# Antibody contacts on an acidic helix and loop of a Paenibacillus carrier domain

One glutamate stood out at this site: it projected from a helix at the point where both chains of the starting antibody Fv met the target. That target was a carrier domain-containing protein from Paenibacillus, possibly a single domain of it. All structures and effects on binding described here came from a prediction model, and none from a laboratory experiment.

Target sequence: MSKQGVTEQIIELIKQKISSSPGTSSEDASITADTLLRDVWLRLESIQVVELVVELETEYETELPDELLGQIDRSPLMVSDLAAMVKGDAV

Starting Fv: VH: QVQLVQSGAEVKKPGASVKVSCKASGYNFTKHLMHWVRQAPGQGLEWMGYIYPKLNVIKYHQNFKDRVTMTRDTSISTAYMELSRLRSDDTAVYYCARQPRRPGTRDPMDYWGQGTTVTVSS VL: DIVMSQSPSSLSASVGDRVTITCKSSQSIFWSVSKEDLLAWYQQKPGKSPKLLIYWASTLESGVPDRFSGSGSGTDFTLTISSLQPEDFATYYCQQNYNDDTFGQGTKLEIK

This is the structural model for those sequences.
């Protein structure tokens, strides 16, 4: 499975969560592989961030790294890095 | 067996701070939400916020956001709630409560700590 | 905040009575992802922690007697005790977790 396929699945899941939030605008073109996770977190409600992580861990049968994701507000991590984490690749 | 054990009762003066602990056992502490809820004498339950320990994702109720700090220490499976600039109307029992996290659901608070009485008096 | 309004604030009833407590939310708490109303009921006895009775409006928590039932949808919800027992003397709270968490003000059930 290429990283591009996993990245696109994650982008779609993020977009689904953004669109289910009250008062959100549907600006799908603003989410790409290079989008900072910090900016994704800002567009989601706190509970949706938790839901996203739980869903990804279940879907890909993996545990995402606590230390990296626990400091997202100070991190340069991007959507593509999240894709690498779910595949078990080094980040 | 899921268990939440809270720190003991506290007596504080106005303007002080209090930090209540909640030690979890019998489940994976990092994988579930921990809520803080208080109850003033003779009053109802008041939600204060939650922490998701795995990610350190925190949500505070607006009434508390300027005075409350929620933290955790995952190495000892313990959540903390600190309330600063205490007033007499902060006198209450403070509870921690677990909310399980599963994909596609939002579960209730299924296990509660025993409560920690905080008394604020001059 | 989603406001949860319980009615009545208190009531007195006899052992064996059917008791009904209502809870109204200020907006729908139906969650389209799970297709559940995100409404829980808790029982609290004096000096004790709350105990979960019902979640998702009508699902009975394990170990809770089947004389307790929940019903309703959208904004209007009901807790029913079909045959009141002496141990049911308590205060009852509804709670939503659709957006943040808020509790009703509580209903104190006193036995005559």
């Amino acid at each position: 499975m290429s990283k591009q396929g996993v990245t696109e699945q994650i982008i779609e899941l993020i977009k689904q969560k953004i669109s289910s939030s009250p008062g959100t605008s549907s600006e799908d073109a603003s989410i790409t592989a290079d989008t900072l996770l910090r900016d994704v977190w800002l567009r989601l409600e706190s509970i949706q961030v938790v839901e996203l992580v739980v869903e990804l861990e279940t879907e890909y049968e993996t545990e995402l790294p606590d230390e990296l994701l626990g400091q997202i507000d100070r991190s340069p991590l991007m959507v593509s890095d999240l894709a690498a984490m779910v595949k078990g690749d080094a980040v | 067996q899921v268990q939440l054990v809270q720190s003991g009762a506290e007596v504080k003066k106005p303007g002080a701070s209090v930090k209540v602990s909640c030690k979890a056992s019998g489940y994976n502490f990092t994988k579930h939400l921990m809520h803080w809820v208080r109850q003033a004498p003779g009053q109802g339950l008041e939600w204060m916020g939650y922490i998701y320990p795995k990610l350190n994702v925190i949500k505070y109720h607006q009434n508390f956001k300027d005075r409350v700090t929620m933290t955790r220490d995952t190495s000892i499976s313990t959540a903390y709630m600190e309330l600063s600039r205490l007033r007499s109307d902060d006198t209450a029992v403070y509870y921690c409560a677990r909310q399980p996290r599963r994909p596609g659901t939002r579960d209730p608070m299924d296990y509660w700590g025993q409560g920690t009485t905080v008394t604020v008096s001059s | 905040d989603i406001v949860m309004s319980q009615s009545p604030s208190s009531l007195s009833a006899s052992v064996g009575d059917r008791v009904t407590i209502t809870c109204k939310s200020s907006q729908s708490i139906f969650w389209s992802v799970s297709k559940e109303d995100l409404l829980a009921w808790y029982q609290q006895k004096p000096g004790k922690s709350p105990k979960l009775l019902i979640y998702w409006a009508s699902t009975l928590e394990s170990g809770v007697p089947d004389r307790f039932s929940g019903s309703g949808s959208g904004t209007d919800f009901t807790l029913t005790i079909s045959s009141l027992q002496p141990e049911d003397f308590a205060t009852y709270y509804c709670q939503q977790n659709y957006n943040d968490d808020t509790f009703g003000q509580g209903t104190k059930l006193e036995i005559k």

The prefixes H: and L: mark the binder's heavy and light chains, and target residues carry no prefix, so that glutamate is E51. Numbering is sequential along each chain. Each candidate was made from the running best and compared with it.

## The helix around I47 and E51

The first candidate, H:Y50S, replaced a CDR-H2 tyrosine that rested against S46 and hydrogen-bonded to the backbone of I47. Predicted binding was weaker, and the starting design remained the running best. The model could not place the variant with confidence, but serine was probably too short to make either contact.

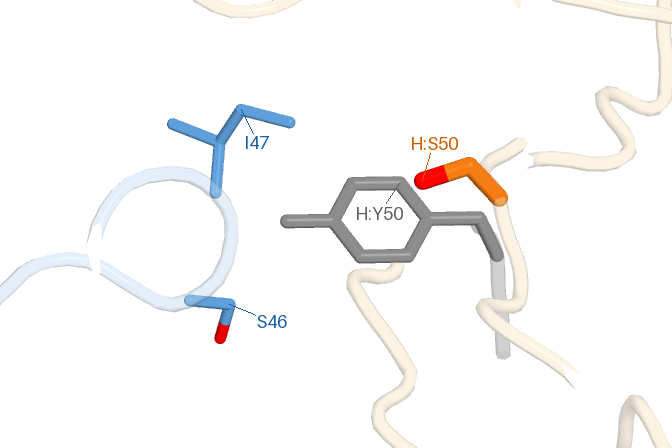
H:Y50S near S46 and I47, with the old side chain in gray, the new one in orange and target residues in blue. Throughout, dashed lines are the polar contacts of just the one model drawn; the description keeps to bonds found in a majority of the models.

In CDR-H3, H:R106Y exchanged an arginine that formed a salt bridge with E51. The substitution was expected to hurt greatly and was dropped. No reliable pose emerged. Tyrosine can donate a hydrogen bond, but it lacks the positive charge that likely suited this glutamate.

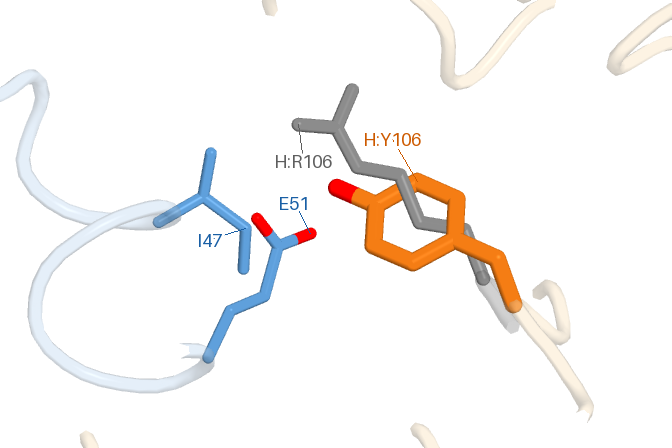
H:R106Y, overlaid on the earlier design's pose, with I47 and E51.

H:Y50I put a branched hydrocarbon in place of the tyrosine contacting S46 and the I47 backbone. This candidate was predicted to bind far more weakly and was set aside. Its placement was uncertain, though the result suggested that hydrophobicity alone could not replace the reach of the ring and its hydroxyl.

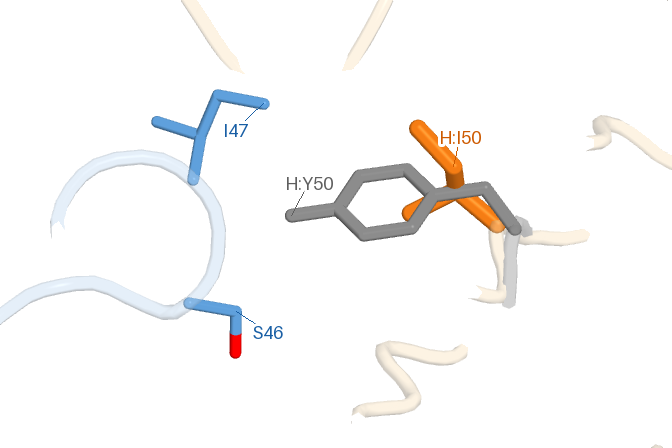
H:Y50I, overlaid on the earlier design's pose, with S46 and I47.

## The acidic side chains and V53

H:T30R changed a CDR-H1 threonine that had no consistent contact with the target. Predicted binding was much stronger, and this candidate became the running best. The arginine formed salt bridges with E63 and D66 in the target's loop. Its long, positive side chain apparently reached acidic groups that threonine could not, without sacrificing an existing contact.

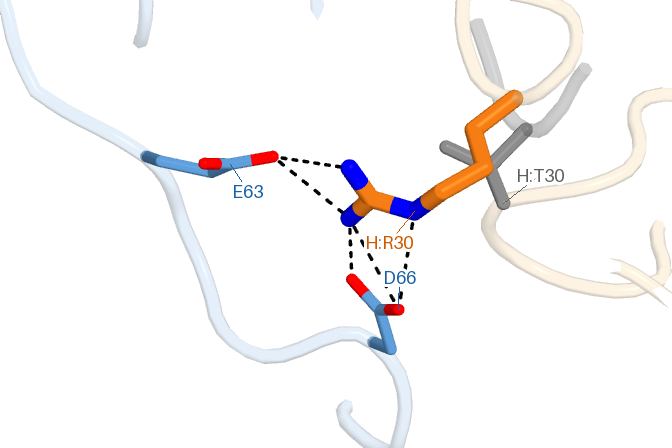
H:T30R beside E63 and D66.

With H:R30 in place, H:R106H substituted histidine for the arginine paired with E51. It was predicted to be very harmful and was not kept. The model settled on no dependable pose. Histidine is shorter and mostly uncharged at neutral pH, so, like tyrosine, it probably could not sustain the salt bridge.

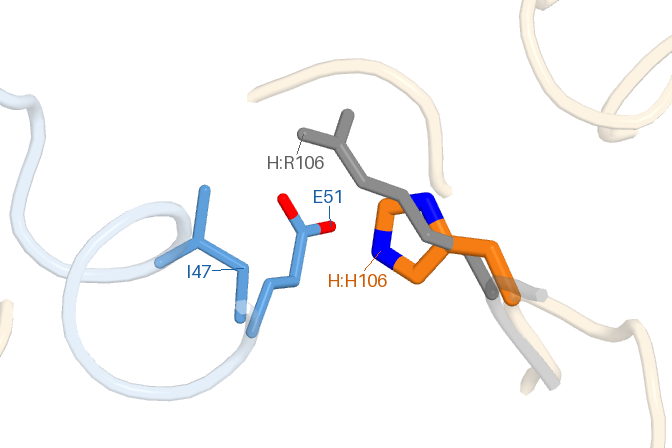
H:R106H, superimposed on the earlier design's pose, with I47 and E51.

The next candidate carried H:L55D, at a CDR-H2 leucine that leaned on V53. Predicted binding was far weaker, leaving the running best unchanged. The bound arrangement was uncertain. Aspartate would have given up a hydrophobic contact and brought negative charge close to D66, either of which could have been costly.

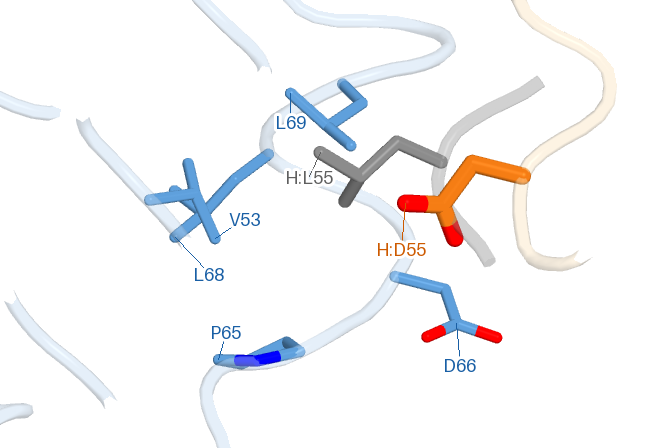
H:L55D with V53, P65, D66, L68 and L69.

H:K54N replaced the neighbouring lysine, which formed salt bridges with E57, E63 and D66 and hydrogen-bonded to the L64 backbone. The variant was predicted to bind much more weakly and was discarded. Asparagine only grazed E57 and D66, and H:Y50 lost its packing against I47. A short, neutral amide seemed unable to anchor the binder in this acidic cluster.

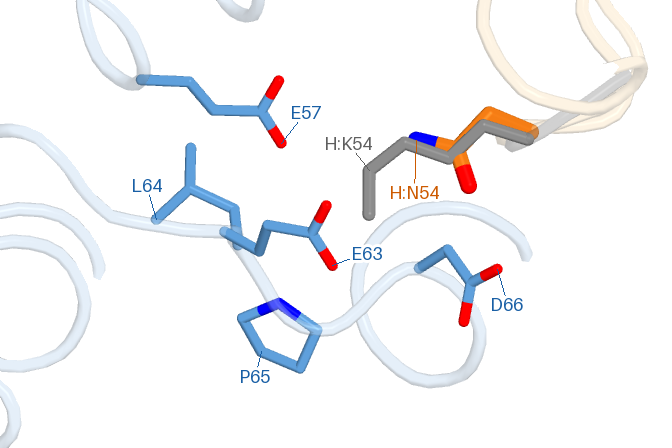
H:K54N among E57, E63, L64, P65 and D66.

## Along the helix face, from T58 to S46

H:P103F altered a CDR-H3 proline that lay against E55 and T58. This was expected to hurt considerably, so the proline stayed. Phenylalanine touched the same residues, while H:Y50 lost its packing on I47. The local contacts did not explain so large an effect; proline's rigid ring may have helped shape the binder's loop.

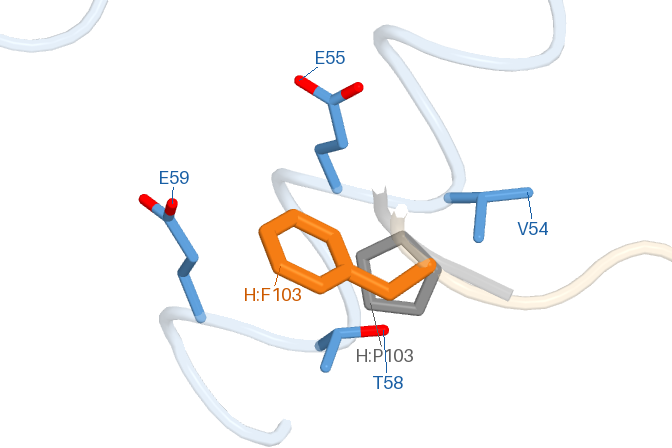
H:P103F near V54, E55, T58 and E59.

In CDR-H2, H:I58T changed an isoleucine that only brushed S46. Predicted binding was weaker, and the substitution was not carried forward. Position 58 gained a backbone hydrogen bond to S46, so the contacts did not account for the decline. Isoleucine may have had a supporting role within the antibody.

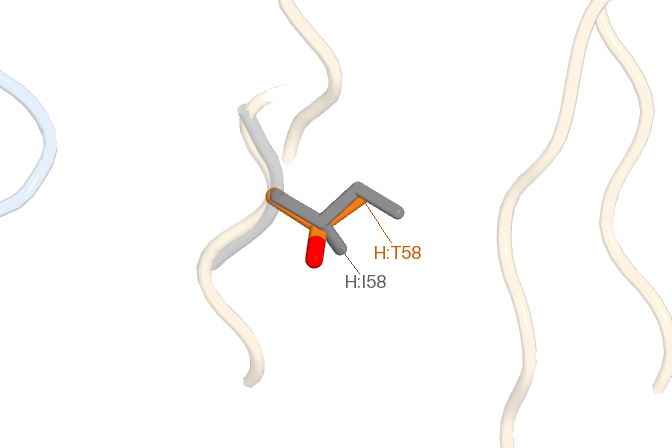
H:I58T, with no target residue close enough to be drawn.

H:L55K introduced a positive charge where leucine met V53. It was predicted to be strongly harmful, and leucine was retained. No trustworthy pose was found. Since both charges fared badly here, the position probably needed a nonpolar partner for V53, despite the acidic residues nearby.

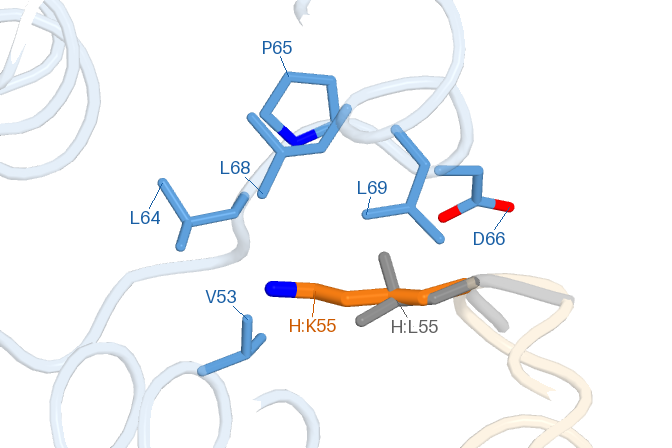
H:L55K, overlaid on the earlier design's pose, with V53, L64, P65, D66, L68 and L69.

H:Y50E replaced the tyrosine that, in the running best, both packed against I47 and hydrogen-bonded to its backbone. The candidate was predicted to bind far more weakly and was dropped. Glutamate made only marginal contact with I47. Taken with serine and isoleucine, this pointed to a need for tyrosine's combination of ring and hydrogen-bonding tip.

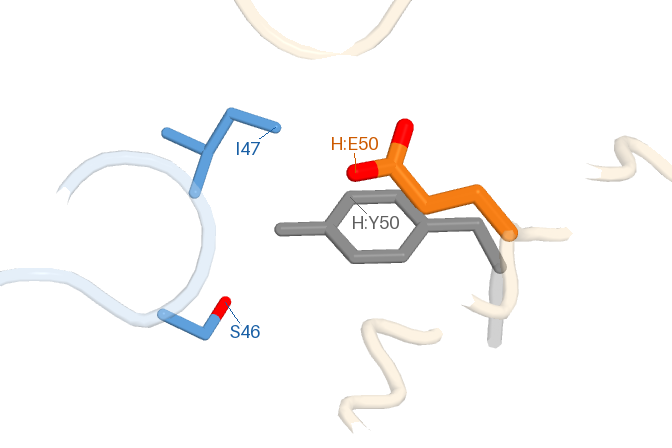
H:Y50E beside S46 and I47.

## CDR-H1, CDR-H3 and CDR-L1

H:H32Y enlarged a CDR-H1 histidine with no lasting target contact. It was predicted to be harmless but brought no clear gain, so the running best stood. Tyrosine found no steady partner either, although H:R101 picked up packing against I47. The position likely contributed little directly to the interface.

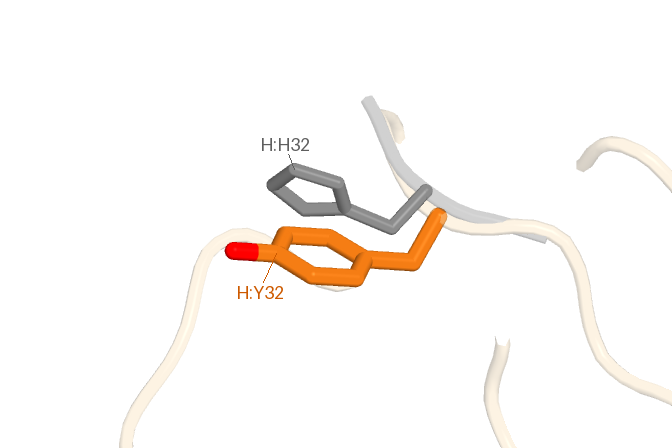
H:H32Y, with no target residue near enough to be shown.

H:R101M exchanged a CDR-H3 arginine that formed a salt bridge with E51. This candidate was predicted to bind more tightly and became the running best, carrying H:T30R with it. Methionine settled against I47 and V50, while H:L33 gained packing on I47 and H:Y50 on S46. A flexible, nonpolar chain apparently suited this hydrophobic patch, and the lost salt bridge may have been affordable because H:R106 still paired with E51.

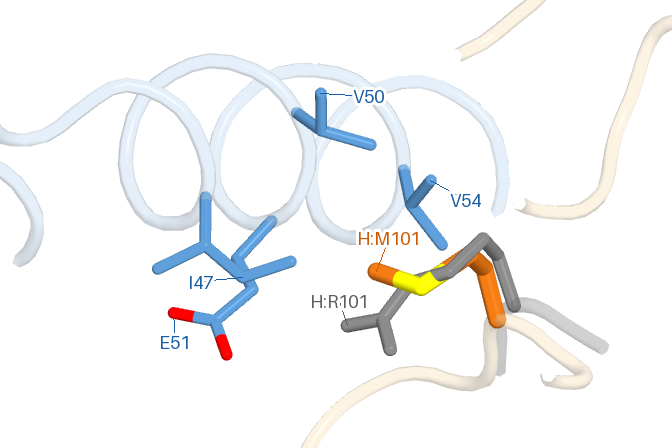
H:R101M with I47, V50, E51 and V54.

In CDR-H1, H:K31R swapped a lysine that formed salt bridges with E57 and E63 and also packed against E63. Predicted binding was about the same, and lysine was kept. Arginine held only the E57 bridge, while H:P103 gained contact with V54 and H:R106 with I47. These gains and losses may have cancelled out.

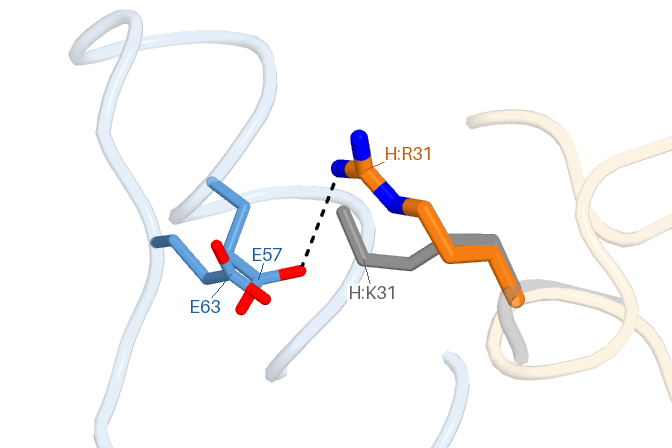
H:K31R beside E57 and E63.

L:V33L lengthened a CDR-L1 valine that scarcely reached Q16. The substitution was expected neither to help nor to hurt, and was not adopted. Leucine rested against Q16 and S20, but nonpolar contact with these polar, peripheral residues probably offered little.

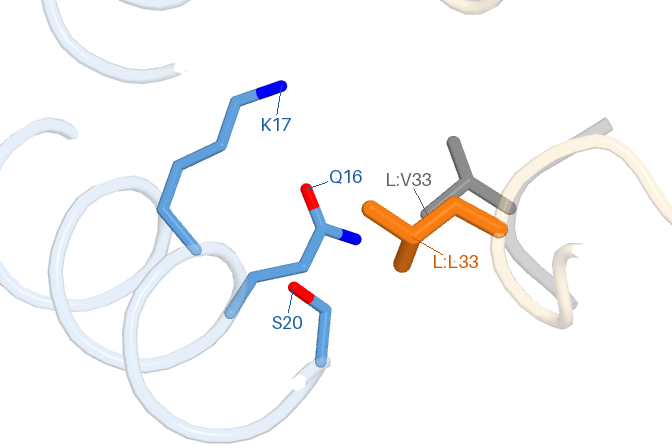
L:V33L near Q16, K17 and S20.

H:M101W placed an indole ring where methionine contacted I47 and V50. Predicted binding was much weaker, so methionine stayed. Tryptophan kept those contacts and added E51 and V54, and H:P103 also reached V54. However, H:K31 lost its E57 salt bridge and its packing on E63, and H:Y50 lost its packing on S46. The bulky ring likely shifted the binder, gaining local contact at the expense of the wider fit.

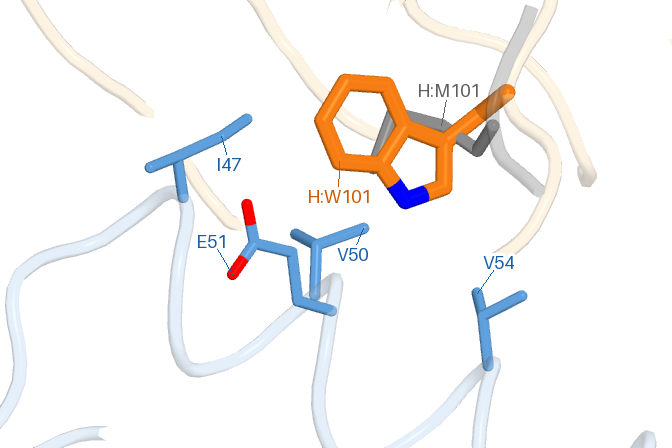
H:M101W with I47, V50, E51 and V54.

## The interface as a whole

The best design overall combined H:T30R and H:R101M. It was predicted to bind much more tightly than the starting Fv, and its interface was modelled with confidence.

Final Fv: VH: QVQLVQSGAEVKKPGASVKVSCKASGYNFRKHLMHWVRQAPGQGLEWMGYIYPKLNVIKYHQNFKDRVTMTRDTSISTAYMELSRLRSDDTAVYYCARQPMRPGTRDPMDYWGQGTTVTVSS VL: DIVMSQSPSSLSASVGDRVTITCKSSQSIFWSVSKEDLLAWYQQKPGKSPKLLIYWASTLESGVPDRFSGSGSGTDFTLTISSLQPEDFATYYCQQNYNDDTFGQGTKLEIK

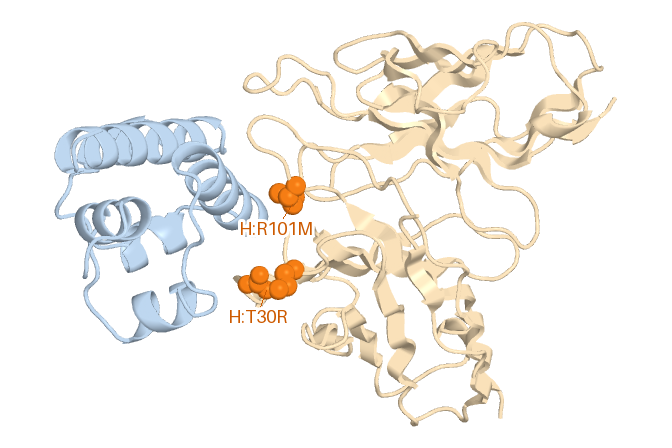
The whole final complex, with the target in pale blue, the binder in pale orange and the side chains changed by H:T30R and H:R101M as orange spheres.

The predictions favored long, positive side chains facing the target's acidic groups: H:R30, H:K31 and H:K54 at the cluster of E57, E63 and D66, and H:R106 at E51, where L:W31 also packed. Arginine served about as well as lysine at heavy-chain position 31.

Along the helix, they favored closely fitting, uncharged side chains. These were H:Y50 at S46 and I47, a flexible H:M101 at I47 and V50, a nonpolar H:L55 at V53, and a compact H:P103 at E55 and T58. H:L33, H:Y52 and H:V57 completed that surface but were never varied.

The predictions argued against removing the charge of H:K54 or H:R106, putting either charge at H:L55, replacing H:Y50, making H:I58 polar, or introducing large aromatic rings at H:M101 or H:P103. Added contact was not enough by itself: the favored substitutions matched the local chemistry while leaving the main anchors in place.